Substitutions in a minibinder against a thioesterase domain-containing protein

The target was a thioesterase domain-containing protein from Alphaproteobacteria: MSEAERNFVISEPDPEFPDWKIWQLNDPDCYNSFLGKMIVRRGGNGLDDDVARVRMFPERKHRNLGDAVHGGTMMGFIDCSLFAAMRVLELGPSGYAVTLELQTHFLGSARMDEPLEAQVEITRETGRFLFMRGLVVQGENGDDNMASFTAIVKKAPRQKTDLQ

The starting design was a helical minibinder of 87 residues: SAELVAQLKAEYEKVAASGNAEEFAEHMVKQDDLYMEMVAENGGSPDGEDIVAVDDLLDESWELVKQLPVEDQVEVIQLIREEYLSQ

Computed backbone of the complex, before any changes:
């Protein structure tokens, strides 16, 4: 098990959202802390259990000049959601990963007074790569598409000491 | 099999000498596919001399990609994406 894996912590069920777990890194001073509270789960709401769902709750620091969620916040949230999805879907027993490619289409102005939800799917997994796609949604039943994304994440090589 | 790994290594030497982004991308996809096949045949375990050899080759290939001109490095990533998304 790599040091990076040992530094991730998925904490206990969220009291407000019992079917969700709080997503929290072991270091509160990392970029994840800028995004604020994040919660994760598999499936639900008509989605397959192989879809990871990640939520954040926009705060004033996340807004743009037009009083919507900043595009940079959306990109950062999507990137963090890729790694939350890897953990929640139990993809790869090893280590850290790095984003090689992230493409986002901004489809609507994300609202500040509702959670953002990333719905992350794995389209292909190989020895070194995870190919992901998904949507960032809002609305009562997740009906509003705020962004769509695709991504390639490169997994770390397995450490040889973990094999012995 | 050890024969497939040896063939892969021999092809790698030619690809590395070429410095060609398309050849790098195609060979790295081939390496990764063989790695996945061998792990599956080994009950999902990445333990094995031949499996480790291909894993090491993948690492070596990425380090060589970093020595290419920047536009070729980008092209390698794009070609790998196209190969896997085309299924």
């Amino acid at each position: 098990m790599s040091e990076a894996e040992r530094n991730f912590v998925i904490s206990e069920p969220d009291p407000e959202f019992p079917d969700w777990k709080i997503w929290q890194l072991n270091d509160p001073d990392c970029y994840n802390s800028f995004l604020g509270k994040m919660i994760v789960r598999r499936g639900g709401n008509g989605l397959d259990d192989d879809v990871a769902r990640v939520r954040m709750f926009p705060e004033r620091k996340h807004r743009n000049l037009g009083d919507a969620v900043h595009g940079g916040t959306m990109m950062g949230f999507i990137d963090c959601s890729l790694f939350a999805a890897m953990r929640v879907l139990e993809l790869g027993p090893s280590g850290y990963a790095v984003t090689l490619e992230l493409q986002t289409h901004f489809l609507g102005s994300a609202r500040m007074d509702e959670p953002l939800e990333a719905q992350v799917e794995i389209t292909r997994e190989t020895g070194r790569f995870l190919f992901m796609r998904g949507l960032v949604v809002q609305g009562e039943n997740g009906d509003d598409n705020m962004a769509s994304f695709t991504a390639i994440v490169k997994k770390a090589p397995r450490q040889k000491t973990d094999l012995q | 099999s050890a024969e497939l790994v040896a063939q892969l290594k021999a092809e790698y030497e030619k690809v590395a000498a070429s410095g060609n982004a398309e050849e790098f991308a195609e060979h790295m996809v081939k390496q990764d596919d063989l790695y996945m096949e061998m792990v599956a045949e080994n009950g999902g375990s990445p333990d094995g001399e031949d499996i480790v050899a291909v894993d090491d080759l993948l690492d070596e290939s990425w380090e060589l990609v970093k020595q290419l001109p920047v536009e070729d490095q980008v092209e390698v990533i794009q070609l790998i994406r196209e190969e896997y998304l085309s299924q």

The site centered on the target's Thr126-Gly127-Arg128 loop, which met binder residues Asp32, Tyr35 and Met36 from helix 2. Target strands carrying Glu101, Arg124, Phe129, Phe131 and Ile152 faced binder helix 4, while acidic residues of helix 3 paired with target Arg128 and Lys160. All structures and binding effects described here were predicted by computation, and none was measured in a laboratory.

The first mutant was p.Ile80Lys, and modeling suggested that it bound far more loosely than the starting design. Ile80, in binder helix 4, had rested against target Phe129, and the mutant could not be placed reliably on the target. A charged amine was probably a poor partner for this nonpolar surface.

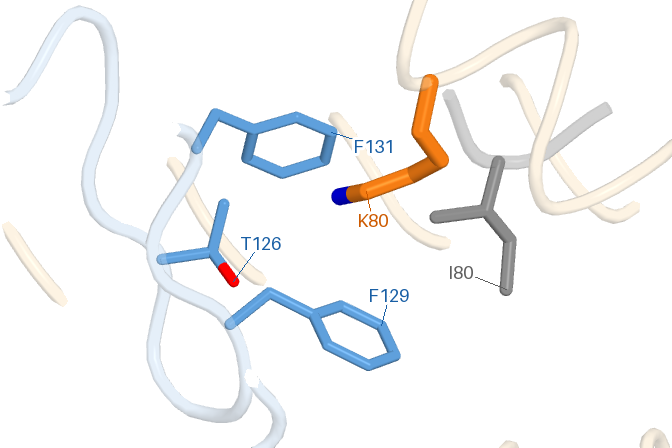
The p.Ile80Lys substitution near target Thr126, Phe129 and Phe131, with the old side chain gray, the new one orange and target residues blue. In every panel, a dashed line is a polar contact in that particular model; the text goes by what most predictions agree on, which may be fewer bonds.

If p.Tyr84Ile was introduced instead, binding was predicted to weaken. Tyr84, also in binder helix 4, had lain against target Arg124, Thr126 and Phe131 and made a backbone hydrogen bond to Arg124. With isoleucine the binding geometry became uncertain, perhaps because a short, branched side chain could not cover the same surface as a ring.

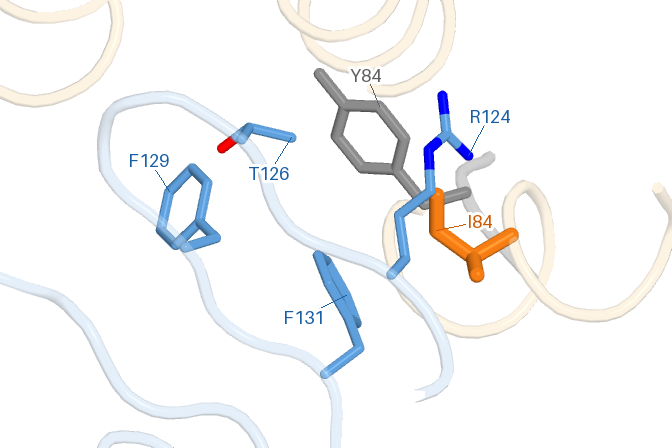
The p.Tyr84Ile substitution beside target Arg124, Thr126, Phe129 and Phe131.

The p.Tyr84Phe mutant was expected to bind more strongly than the starting design, and it became the best design so far. Phenylalanine kept the backbone hydrogen bond and the contacts with target Thr126 and Phe131, and in this model it leaned on Phe129 in place of Arg124. A ring without the polar hydroxyl probably suited these aromatic neighbors better.

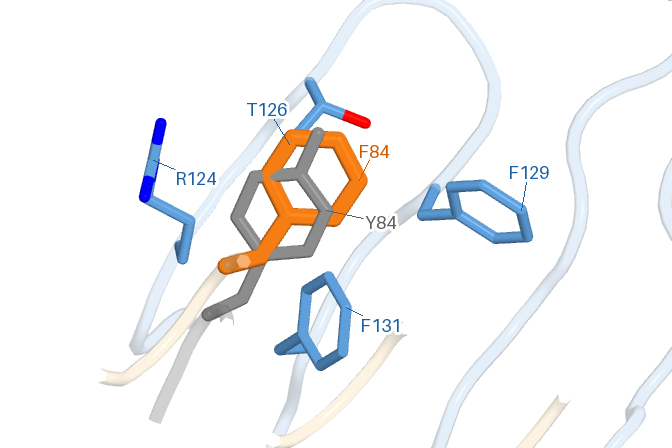
The p.Tyr84Phe substitution beside target Arg124, Thr126, Phe129 and Phe131.

With p.Asp55Glu added, the target was predicted to be engaged better, and the substitution was kept. Asp55, in binder helix 3, had made a salt bridge and a backbone hydrogen bond to target Arg128. Glutamate lost that hydrogen bond but bridged both Arg128 and Arg158, and binder Pro46 gained a backbone hydrogen bond to Arg158. The extra methylene apparently brought a second arginine within reach.

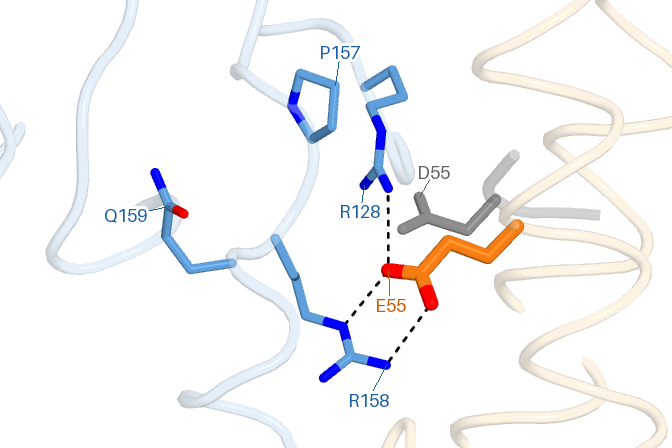
The p.Asp55Glu substitution with target Arg128, Pro157, Arg158 and Gln159.

Modeling suggested that p.Glu55Ala+p.Asp59Asn greatly loosened binding relative to the best design so far. Both binder acids had formed salt bridges with target Arg128, and Glu55 another with Arg158. No dependable complex emerged for the mutant. Removing two negative charges from a basic patch was the likely cause, although their shares could not be separated.

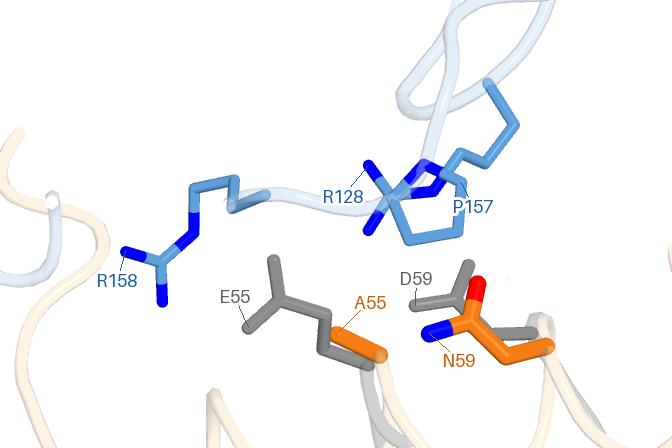
The p.Glu55Ala+p.Asp59Asn mutant laid onto the earlier design's pose, with target Arg128, Pro157 and Arg158.

If p.Tyr35Gly+p.Met36Lys+p.Asp59Gln+p.Arg81Tyr was introduced, binding was predicted to weaken sharply. Binder Tyr35 and Met36 had covered the target loop around Gly127, while Asp59 and Arg81 had paired with target Arg128 and Glu101, respectively. The mutant, whose placement was uncertain, lacked the charges for both pairs, and glycine may also have destabilized helix 2. No single substitution could be blamed.

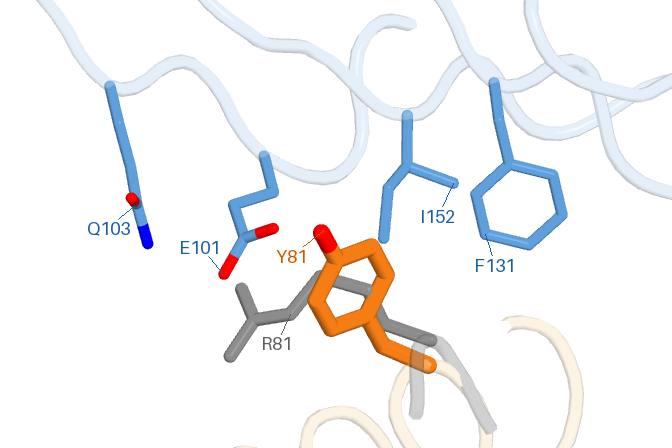
The p.Arg81Tyr substitution laid onto the earlier design's pose, with target Glu101, Gln103, Phe131 and Ile152.

The p.Glu55Leu+p.Phe84Val mutant was expected to bind far more weakly than the best design so far. Leucine could not replace the salt bridges from binder Glu55 to target Arg128 and Arg158, and valine lacked the ring that had met Thr126 and Phe131. Either loss might have mattered, and the model was too uncertain to show new contacts.

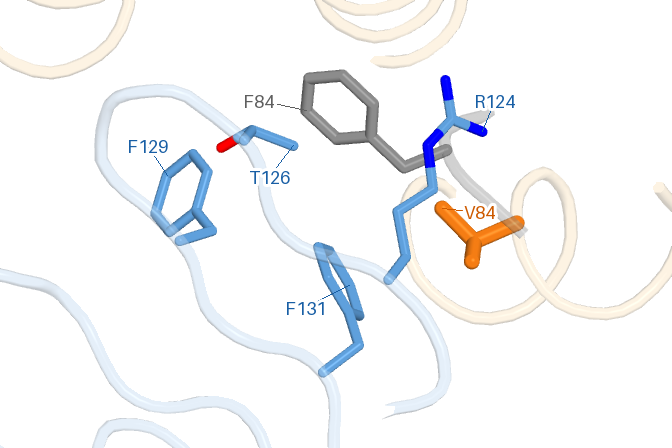
The p.Phe84Val substitution beside target Arg124, Thr126, Phe129 and Phe131.

With p.Tyr35His+p.Met36Gln+p.Asp47Leu+p.Phe84Gln in place, predicted engagement of the target was much worse. Three binder side chains that had packed around target Thr126, Gly127 and Phe131 became more polar, and binder loop residue 47 lost the charge that had paired with target Arg158. No trustworthy arrangement was found. Reduced nonpolar packing was a plausible cause, but was not isolated.

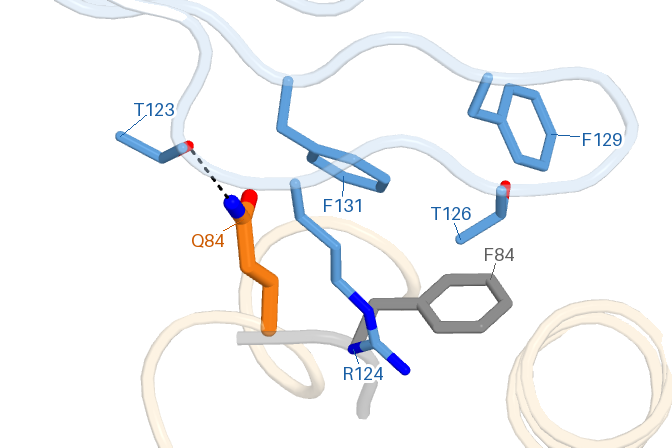
The p.Phe84Gln substitution with target Thr123, Arg124, Thr126, Phe129 and Phe131.

Modeling indicated that p.Tyr35Glu+p.Leu58Gln+p.Arg81Asn+p.Leu85Tyr loosened binding severely. Binder Tyr35, Leu58 and Leu85 had touched target Gly127, Arg128 and Phe131, respectively, and binder Arg81 had paired with Glu101 while lying along Phe131 and Ile152. The mutant had no well-defined position on the target, possibly because contacts from three helices were disturbed at once.

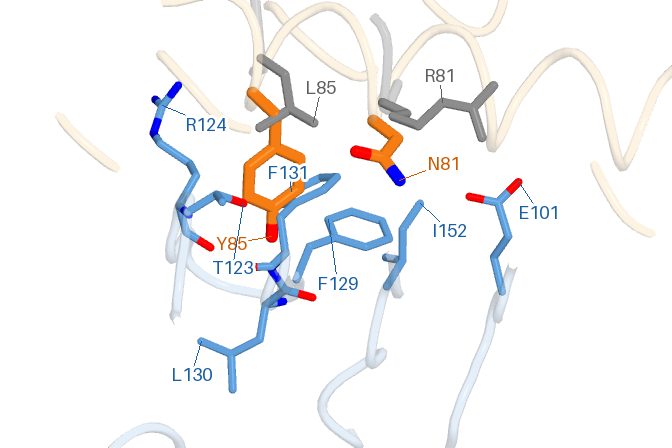
The p.Arg81Asn and p.Leu85Tyr substitutions laid onto the earlier design's pose, with target residues including Glu101, Phe131 and Ile152.

If p.Asp59Val+p.Ile80Phe was introduced, binding was predicted to become far weaker. Valine could not keep the salt bridge from binder Asp59 to target Arg128, and phenylalanine, though nonpolar, may have been too bulky where Ile80 had met target Phe129. Without a reliable model of the complex, neither explanation could be checked.

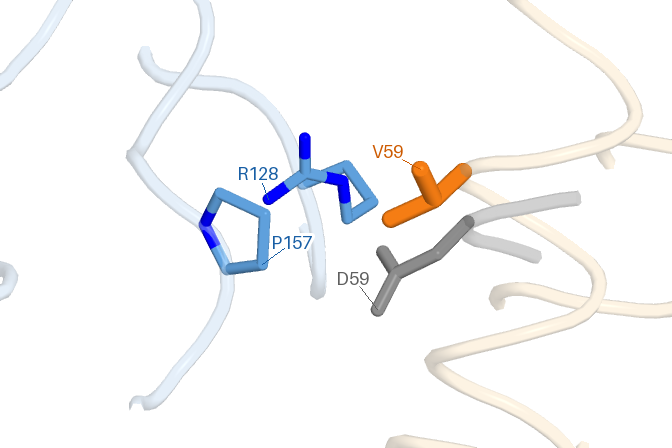
The p.Asp59Val substitution with target Arg128 and Pro157.

The p.Ala10Glu+p.Asp33Asn mutant was expected to bind more strongly, and it became the best design so far. Position 10, in binder helix 1, made no lasting target contact before or after. In helix 2, Asp33 had formed a salt bridge with target Arg124, which Asn33 only grazed, and binder Met36 lost its contact with target Gly127. These contacts did not explain the gain.

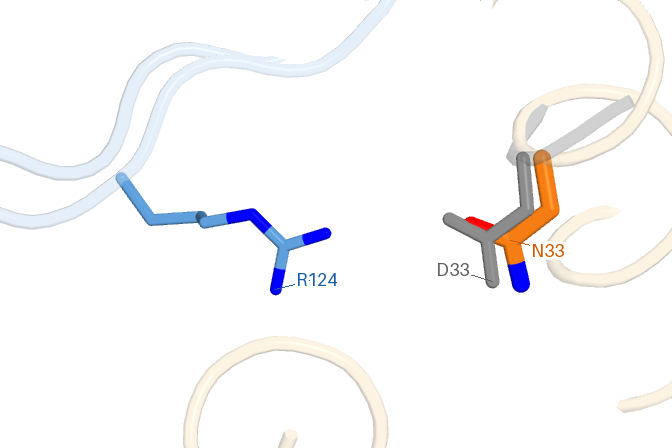
The p.Asp33Asn substitution beside target Arg124.

With p.Phe84Trp in place, the target was predicted to be engaged far worse. Tryptophan touched target Arg124 and Phe129 as well as Thr126 and Phe131, but the backbone hydrogen bond to Arg124 disappeared. The larger ring may have displaced the end of binder helix 4, so touching more residues did not mean a better fit.

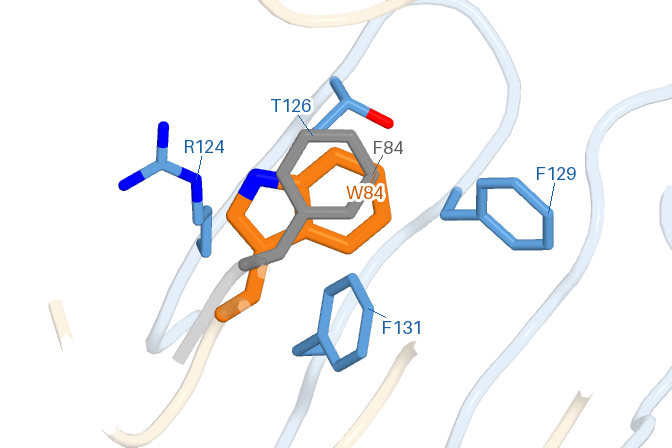
The p.Phe84Trp substitution beside target Arg124, Thr126, Phe129 and Phe131.

The modeled complex suggested that p.Val65Thr+p.Glu83Arg left binding essentially unchanged, and the pair was not kept. Neither binder position, in helices 3 and 4 respectively, held a consistent target contact before or after, which probably explained why even a charge reversal was tolerated. Binder Glu55 lost a contact with target Lys160 at no evident cost.

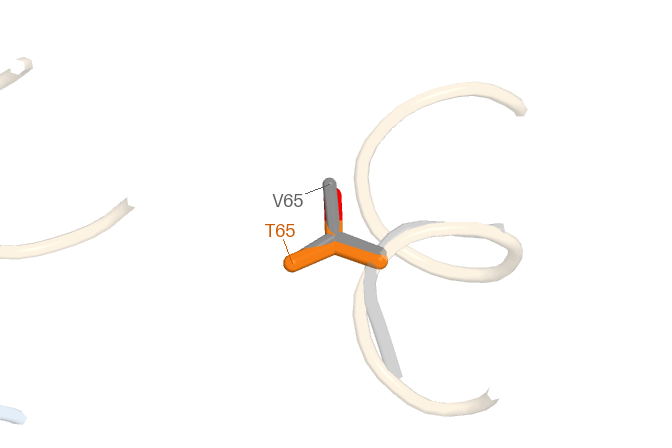
The p.Val65Thr substitution, with no target residue close enough to be drawn.

If p.Val65Thr was introduced alone, binding was predicted to stay about the same, and the best design so far stood. Threonine resembles valine in shape, with a hydroxyl replacing a methyl group, and neither side chain engaged the target steadily.

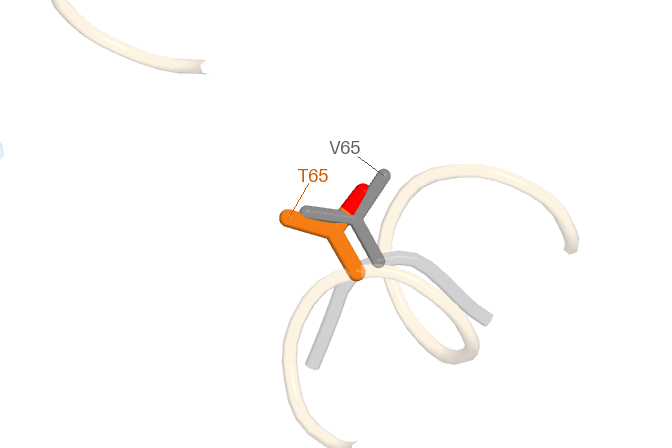
The p.Val65Thr substitution on its own, with no target residue near enough to show.

The p.Pro46Glu mutant was expected to bind more weakly than the best design so far. Glutamate in this binder loop preserved both the packing and the backbone hydrogen bond with target Arg158, while binder Glu55 lost its contact with target Lys160, a loss tolerated earlier. The contacts therefore explained little. Proline's rigidity may have helped hold the loop in shape.

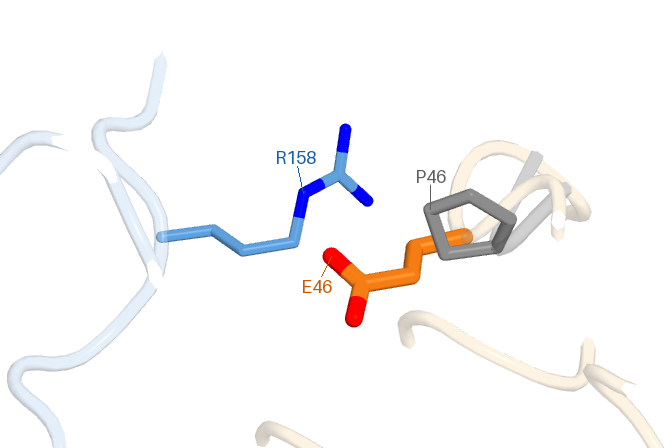
The p.Pro46Glu substitution beside target Arg158.

With p.Leu8Thr+p.Met28Ile+p.Asp47Asn+p.Val65Thr in place, predicted engagement was better, and all four substitutions were carried forward. Met28, in binder helix 2, had made no lasting target contact, whereas Ile28 rested on target Phe129, which binder Trp62 now touched too. Binder Asn47 only brushed target Arg158, giving up the salt bridge made by aspartate, and positions 8 and 65 stayed out of the interface. Closer packing around Phe129 was a plausible source of the gain, but only the neutral p.Val65Thr had been tested alone.

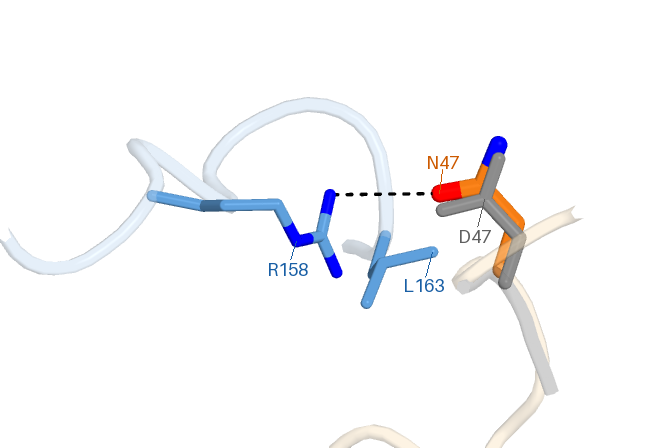
The p.Asp47Asn substitution with target Arg158 and Leu163.

The modeled complex suggested that p.Leu34Val+p.Asn47Asp+p.Asp56Glu+p.Glu60Gln made little difference to binding, so it was not adopted. Binder Asp47 restored the salt bridge to target Arg158, while Glu56 lost the one Asp56 had made to target Lys160. Binder Asp59 gained a bridge to target Lys154, and binder Pro46 no longer lay against Arg158. Positions 34 and 60 had no regular target partner. The gains and losses may have canceled out.

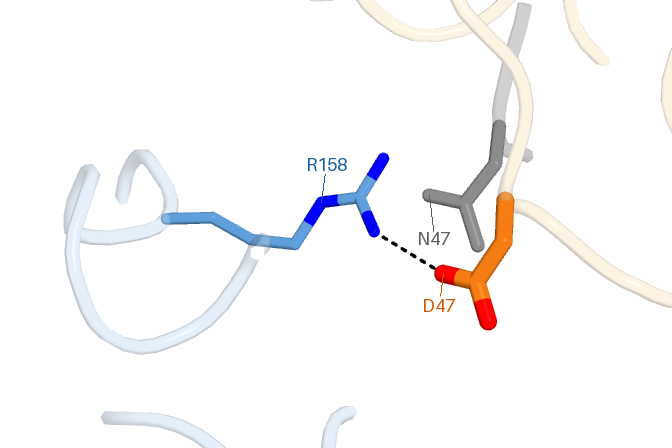
The p.Asn47Asp substitution beside target Arg158.

If p.Asn47Trp was introduced, binding was predicted to weaken. Tryptophan lay against target Arg158, which asparagine had scarcely reached, and binder Asp59 gained a salt bridge to target Lys154. However, the binder lost the Pro46 hydrogen bond to Arg158, the Asp56 bridge to Lys160 and the Asp59 contact with Pro157. The bulky ring probably shifted this target loop at the expense of its other contacts.

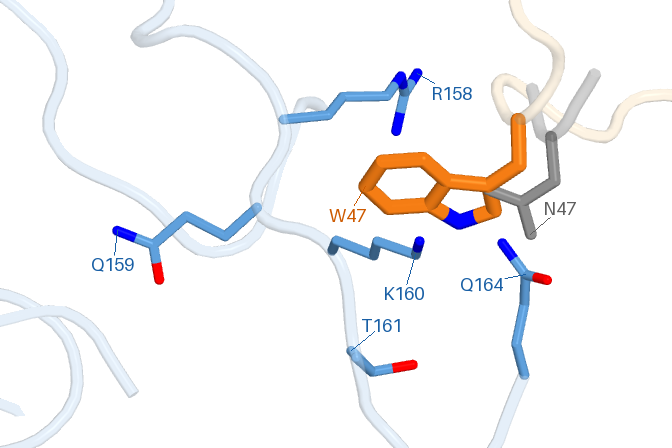
The p.Asn47Trp substitution with target Arg158, Gln159, Lys160, Thr161 and Gln164.

The best design overall carried p.Leu8Thr+p.Ala10Glu+p.Met28Ile+p.Asp33Asn+p.Asp47Asn+p.Asp55Glu+p.Val65Thr+p.Tyr84Phe. It was predicted to bind far better than the starting design, and its interface was modeled with confidence.

Its sequence was: SAELVAQTKEEYEKVAASGNAEEFAEHIVKQDNLYMEMVAENGGSPNGEDIVAVEDLLDESWELTKQLPVEDQVEVIQLIREEFLSQ

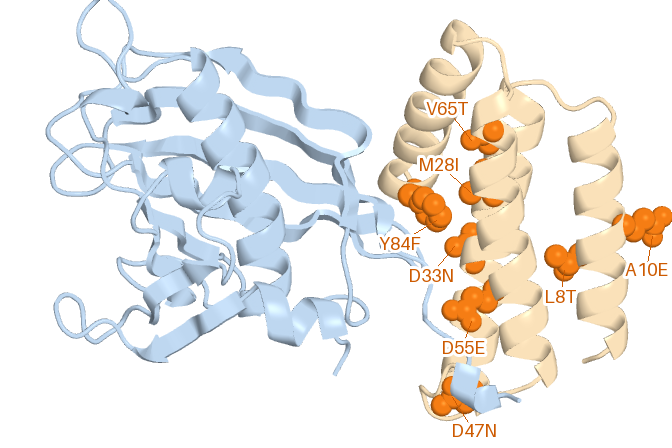
The whole final complex, with the target pale blue, the binder pale orange and side chains that differ from the start as orange spheres.

Taken together, the predictions favored well-fitted nonpolar side chains over target Phe129 and Phe131, supplied by binder Ile28, Trp62, Ile80, Phe84 and Leu85. Position 84 gave the clearest lesson, since phenylalanine outperformed tyrosine, while the smaller isoleucine and the larger tryptophan both fared worse. Against the target's basic loops, the predictions favored glutamate at binder position 55, long enough to reach both Arg128 and Arg158, and proline at position 46.

The favored design also retained binder Asp59 opposite target Arg128, binder Arg81 opposite target Glu101, and binder Asp32, Tyr35 and Met36 on the central target loop. The evidence for these was less direct, because Asp32 was never varied and the others changed only in combinations. The changes to avoid were lysine at position 80, tryptophan at 47 or 84, glutamate at 46, and combinations that removed the acids at 55 or 59 or stripped packing from several helices. Salt bridges were not all equally valuable in these models, as those from binder positions 33 and 47 were lost in mutants whose predicted binding improved.